# Substitutions in an antibody Fv against SR-related and CTD-associated factor 4

The target was the RRM domain of human SR-related and CTD-associated factor 4.

Target sequence: TTLWVGQLDKRTTQQDVASLLEEFGPIESINMIPPRGCAYIVMVHRQDAYRALQKLSRGNYKVNQKSIKIAWALN

Starting Fv, each chain numbered sequentially: VH: QVQLVQSGAEVKKPGASVKVSCKAFGYTSIFFPMHWVRQAPGQGLEWVGWISGFSGKPNYAQKFQGRVTMTRDTSISTAYMELSRLRSDDTAVYYCARLTRDDGLYWIWGQGTMVTVSS VL: DIQMTQSPSSVSASVGDRVTIACRASESVDDRLNWYQQRPGKAPQLLIYAASNLKSGVPSRFSGSGSGTDFTLTINSLQPEDFATYYCQQEGSNRLTFGGGTKLEIK

Every structure and binding effect here was computed rather than measured.

## Candidate 1

VH Arg101 to Gly removed a salt bridge with target Glu28, and VH Leu105 to Arg replaced a side chain resting on target Val44. Computed binding went down sharply. No reliable pose emerged, but lost charge pairing and a new charge beside valine were both plausible costs.

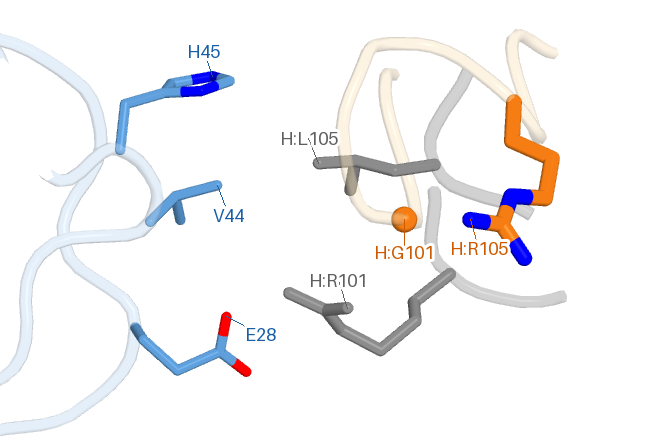
VH Arg101 to Gly and Leu105 to Arg on the parent's pose, with old side chains gray, new ones orange, and target Glu28 and Val44 blue. These views use one predicted model apiece and draw its polar contacts as dashes; the text goes by what most predictions agree on, which may be fewer bonds.

## Candidate 2

VH Arg101, the partner of target Glu28, became Leu, and VL Asn94, hydrogen-bonded to the backbone of target Glu22 and Glu23, became Gln. The pair underperformed in silico. Its contacts were uncertain, although leucine could not have kept the salt bridge.

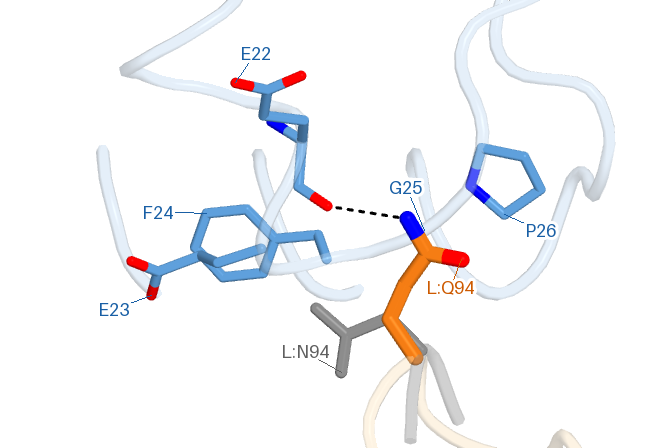
VL Asn94 to Gln near target Glu22 and Glu23.

## Candidate 3

VH Ser52 to Glu changed a hydrogen-bond partner of target Glu22. VL Arg32 to Gly removed a side chain that engaged target His45 and formed a salt bridge with Asp48. The predicted effect was strongly negative. With no dependable model, acid-to-acid repulsion and the missing arginine both remained suspects.

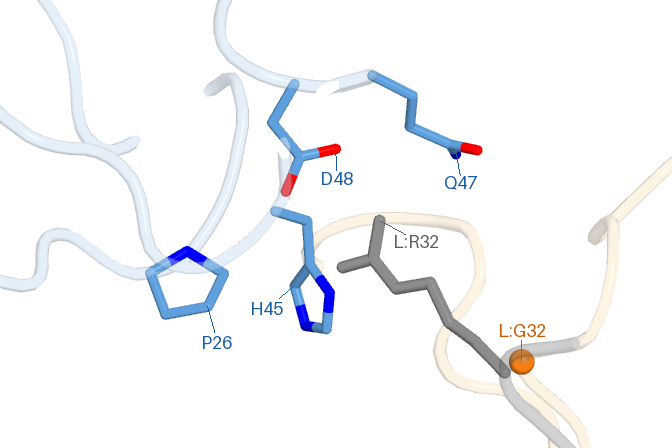
VL Arg32 to Gly on the parent's pose, near target His45 and Asp48.

## Candidate 4

VH Leu99, which grazed target Pro26 and Val44, became Phe, while VL Asn94, bonded to the target backbone, became Trp. This candidate was predicted to bind worse. It could not be placed reliably; perhaps the rings were too bulky.

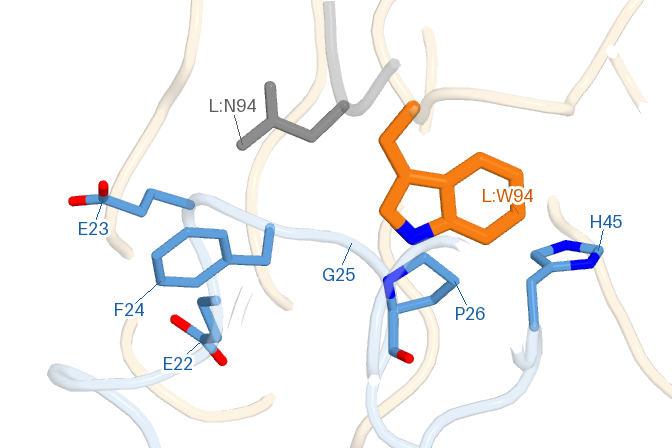
VL Asn94 to Trp near target Glu22, Glu23 and Pro26.

## Candidate 5

VH Trp50 to Arg came with VL Arg32 to Leu and VL Gly92 to Tyr. The tryptophan had lain against target Glu22, the arginine against target His45 and Asp48, and the glycine had no stable partner. Computed binding dropped steeply. The geometry was unresolved, but losing either established contact could have contributed.

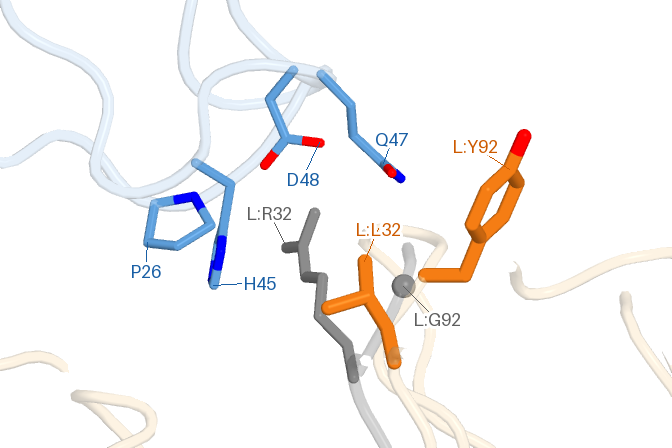
VL Arg32 to Leu and Gly92 to Tyr on the parent's pose, near target His45 and Asp48.

## Candidate 6

VH Phe54 to Leu replaced a ring nestled among target Gln14, Ala18, Ile27, Ser29 and Ile30. VH Ser55 and VL Asn94, both hydrogen-bonded to target Glu22, each became Gln. Together they were predicted to weaken binding greatly. No trustworthy pose resulted, though leucine may have covered the patch less fully.

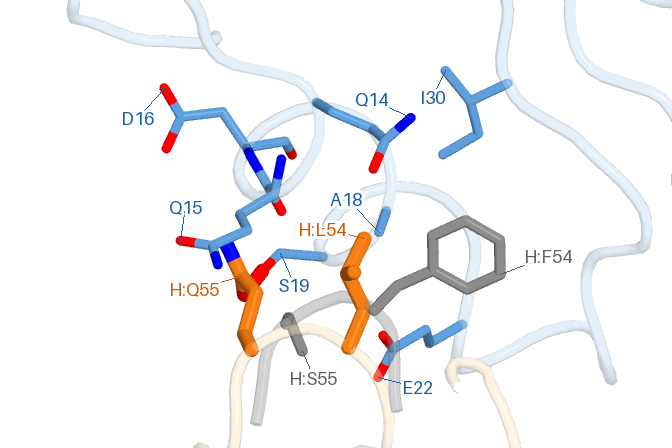
VH Phe54 to Leu and Ser55 to Gln near target Ala18, Glu22 and Ile30.

## Candidate 7

VH Ser52, bonded to target Glu22, became Asp. VH Pro33 to Gln and VL Asp30 to Leu altered glancing contacts with target Pro26 and Gln47, respectively. The combination underperformed badly in silico. Its pose was uncertain, but as in candidate 3, a new acid may have repelled target Glu22.

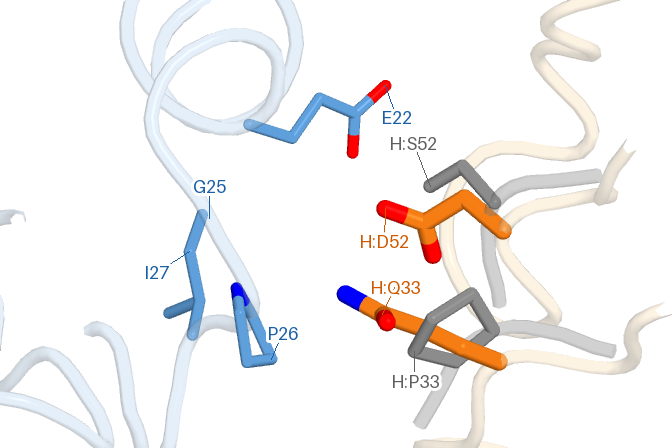
VH Ser52 to Asp and Pro33 to Gln on the parent's pose, near target Glu22 and Pro26.

## Candidate 8

VH Phe32 to His and VH Phe54 to Arg changed the rings on target Val44 and the patch around target Ile27. VL Arg32 to Lys changed the partner of target Asp48. Predicted binding was far worse. Lost hydrophobic packing was a reasonable guess, with no firm structure to check it against.

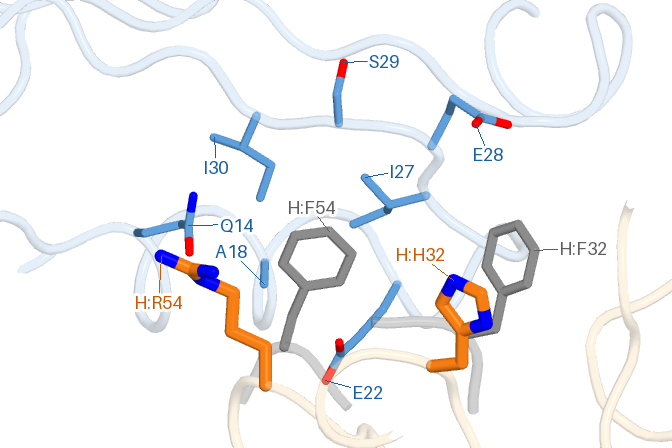
VH Phe54 to Arg and Phe32 to His on the parent's pose, near target Ala18, Ile27 and Ile30.

## Candidate 9

VH Ser52 to Asp, VH Arg101 to Phe and VL Arg32 to Lys replaced the partners of target Glu22, Glu28 and Asp48, respectively. Computed binding went down by a wide margin. No convincing complex emerged, but a more negative binder probably suited this acidic surface poorly.

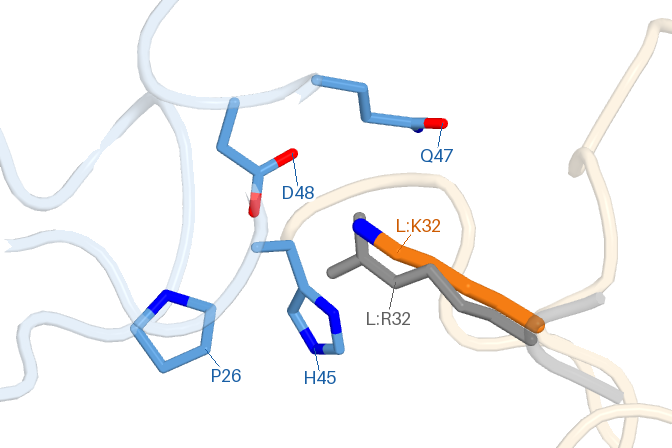
VL Arg32 to Lys on the parent's pose, near target His45 and Asp48.

## Candidate 10

VH Phe32, lying against target Val44, became His, and VH Leu99, just reaching target Pro26 and Val44, became Ile. The predicted effect was negative. New contacts could not be assigned; a more polar ring or altered branching may have fitted this nonpolar spot less well.

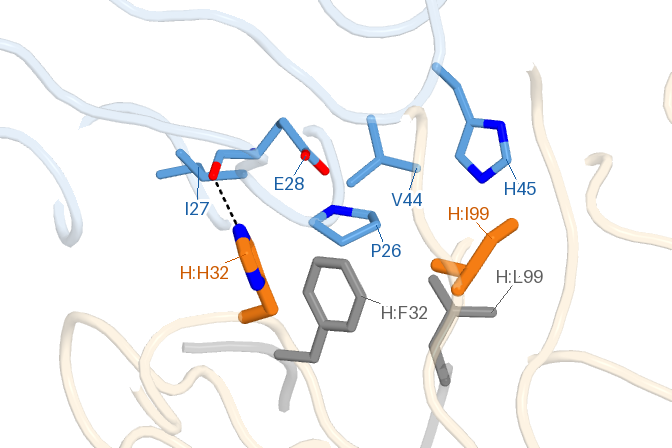
VH Phe32 to His and Leu99 to Ile near target Pro26 and Val44.

## Candidate 11

VH Ser55, hydrogen-bonded to target Glu22, became Thr. The substitution was predicted to strengthen binding, and this candidate became the parent.

Threonine kept the bond and packed against target Gln15, Ala18 and Glu22, suggesting that its methyl group added useful surface. Nearby, VH Phe31 settled onto target Ile27, Ser29 and Ile30, while VH Phe54 left both isoleucines.

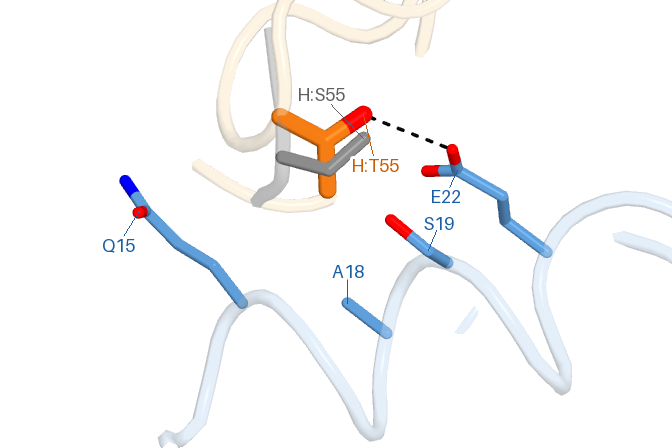
VH Ser55 to Thr near target Gln15, Ala18 and Glu22.

## Candidate 12

VH Arg101 to Gly, this time alone, removed the salt bridge to target Glu28. The candidate was predicted to bind far worse than its parent. Although it gave no reliable pose, it isolated the arginine's importance, most likely as a counter-charge to the glutamate.

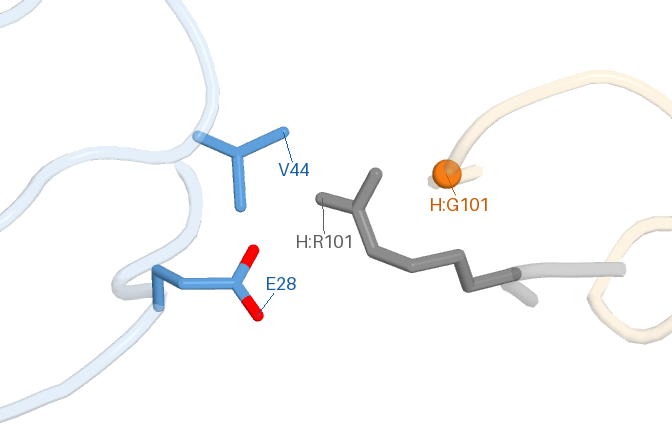
VH Arg101 to Gly on the parent's pose, near target Glu28 and Val44.

## Candidate 13

VH Ile30 to Thr, VH Phe31 to Asn and VL Gly92 to Phe came together. The isoleucine had no lasting contact, VH Phe31 covered target Ile27, Ser29 and Ile30, and the glycine brushed target Arg51. The trio outperformed the parent in silico and was carried forward.

VH Thr30 grazed target Glu28, VL Phe92 grazed target Asp48 and Arg51, and VH Asn31 had no steady partner. VH Phe54 regained target Ile27 and Ile30 but stopped packing against Gln15, while VH Thr55 lost target Ala18 and its bond to Glu22. These mixed changes did not clearly explain the gain, and no single substitution could be credited.

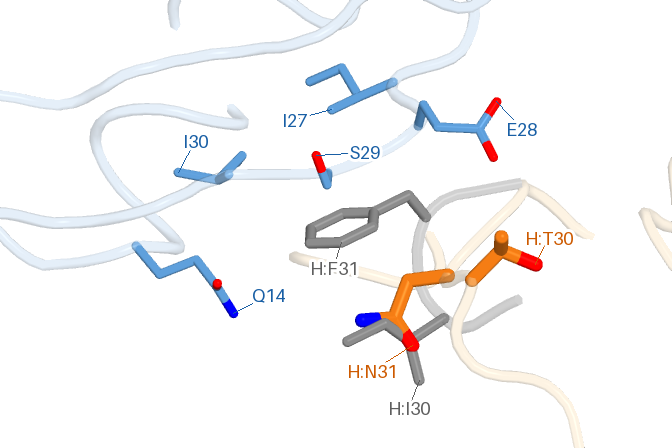
VH Phe31 to Asn and Ile30 to Thr near target Ile27, Glu28, Ser29 and Ile30.

## Candidate 14

VH Trp50 to Phe and VH Ser52 to Ala altered two contacts with target Glu22, while VH Arg101 to Gly removed the partner of target Glu28. Computed binding fell heavily, and the pose was unresolved. Given candidate 12, losing the arginine may have been enough, so the other two could not be judged.

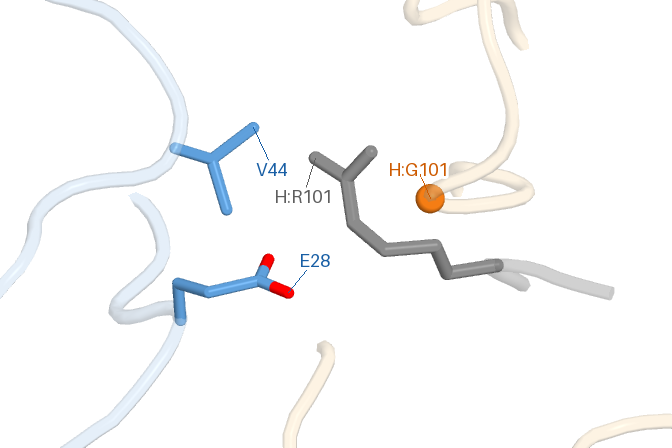
VH Arg101 to Gly near target Glu28 and Val44.

## Candidate 15

VH Trp50, whose ring leaned on target Glu22, became Lys. This was predicted to weaken binding. The lysine found no stable contact, and the Fv adopted a different pose. The broad ring probably offered a fit that a flexible positive charge could not replace, even beside an acid.

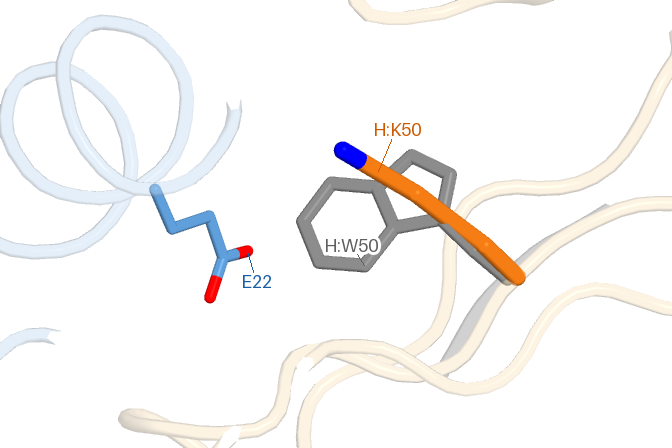
VH Trp50 to Lys near target Glu22, with the parent laid onto the candidate's pose.

## Candidate 16

VH Ser52 to Gly removed a hydroxyl bonded to target Glu22, and VH Thr55 to Ser trimmed a side chain touching target Gln15. Computed binding went up, making this the parent.

VH Gly52 hardly reached target Glu22, but the backbones of VH Gly53, Phe54 and Ser55 now all hydrogen-bonded to it. VH Ser55 added a side-chain bond to that glutamate and packed against target Ala18 and Ser19. VH Phe54 gained target Glu28 and lost a backbone bond to Gln15, and VH Leu105 left target Val44. Glycine may have let the loop close around the carboxylate, though neither substitution was tested alone in this parent.

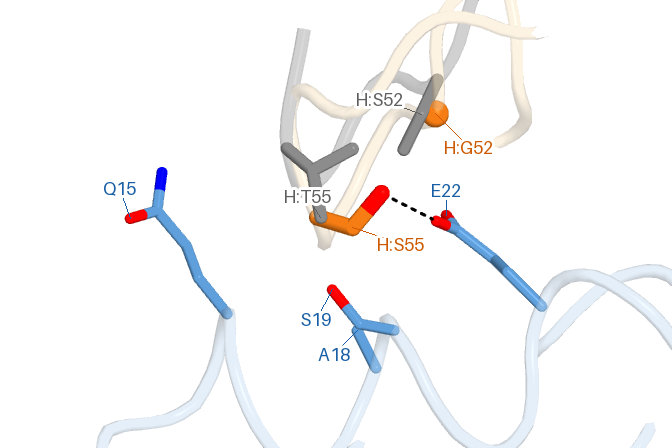
VH Thr55 to Ser and Ser52 to Gly near target Ala18, Ser19 and Glu22.

## Candidate 17

VH Ser55, which held target Glu22 through both backbone and hydroxyl, became Asp. The predicted effect was large and negative. No dependable pose was available, but unlike serine or threonine, aspartate had no hydroxyl to donate a bond and probably repelled the glutamate.

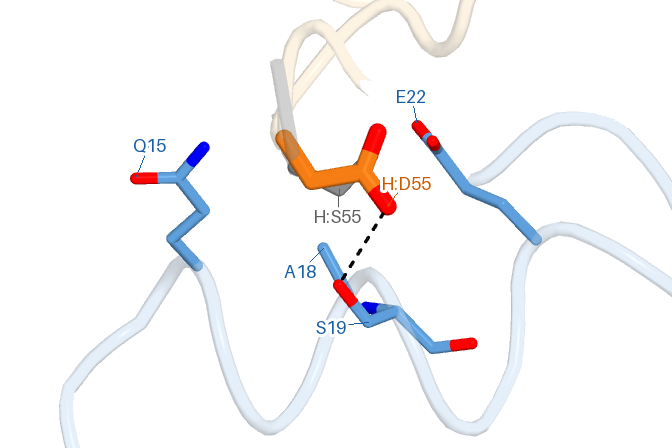
VH Ser55 to Asp near target Ala18, Ser19 and Glu22.

## The design and its interface

Candidate 16 was the best overall, carrying VH Ile30 to Thr, Phe31 to Asn and Ser52 to Gly, plus VL Gly92 to Phe. It was predicted to bind far better than the start, with moderate confidence in the modelled interface.

Final Fv: VH: QVQLVQSGAEVKKPGASVKVSCKAFGYTSTNFPMHWVRQAPGQGLEWVGWIGGFSGKPNYAQKFQGRVTMTRDTSISTAYMELSRLRSDDTAVYYCARLTRDDGLYWIWGQGTMVTVSS VL: DIQMTQSPSSVSASVGDRVTIACRASESVDDRLNWYQQRPGKAPQLLIYAASNLKSGVPSRFSGSGSGTDFTLTINSLQPEDFATYYCQQEFSNRLTFGGGTKLEIK

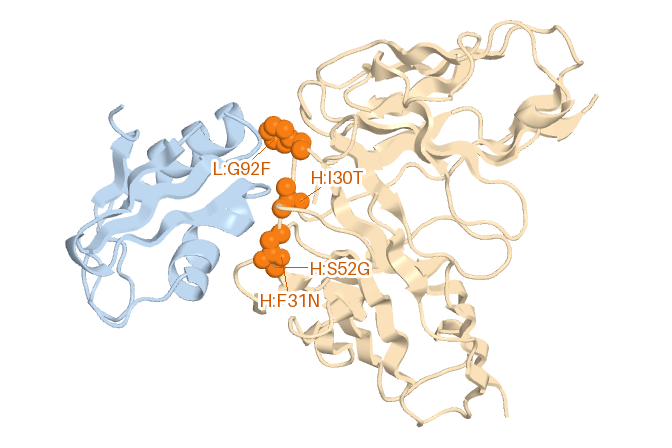
The whole complex, with the target pale blue, the binder pale orange and side chains that differ from the start as orange spheres.

The predictions favored positive partners for the target's acids: above all VH Arg101 for Glu28, along with VL Arg32 for Asp48 and the untested VH Lys57 for Glu23. Target Glu22 was better served by neutral hydrogen-bond donors from the VH 53–55 backbone, with glycine at VH 52, a small hydroxyl at VH 55 and VH Trp50 alongside.

They also favored keeping VH Phe54 against target Ile27 through Ile30, VH Phe32 and Leu99 around target Pro26, and VL Asn94 on the target backbone, although these positions, like VL Arg32, were only varied in combination. They argued against acids at VH 52 or 55, lysine at VH 50, and losing either arginine.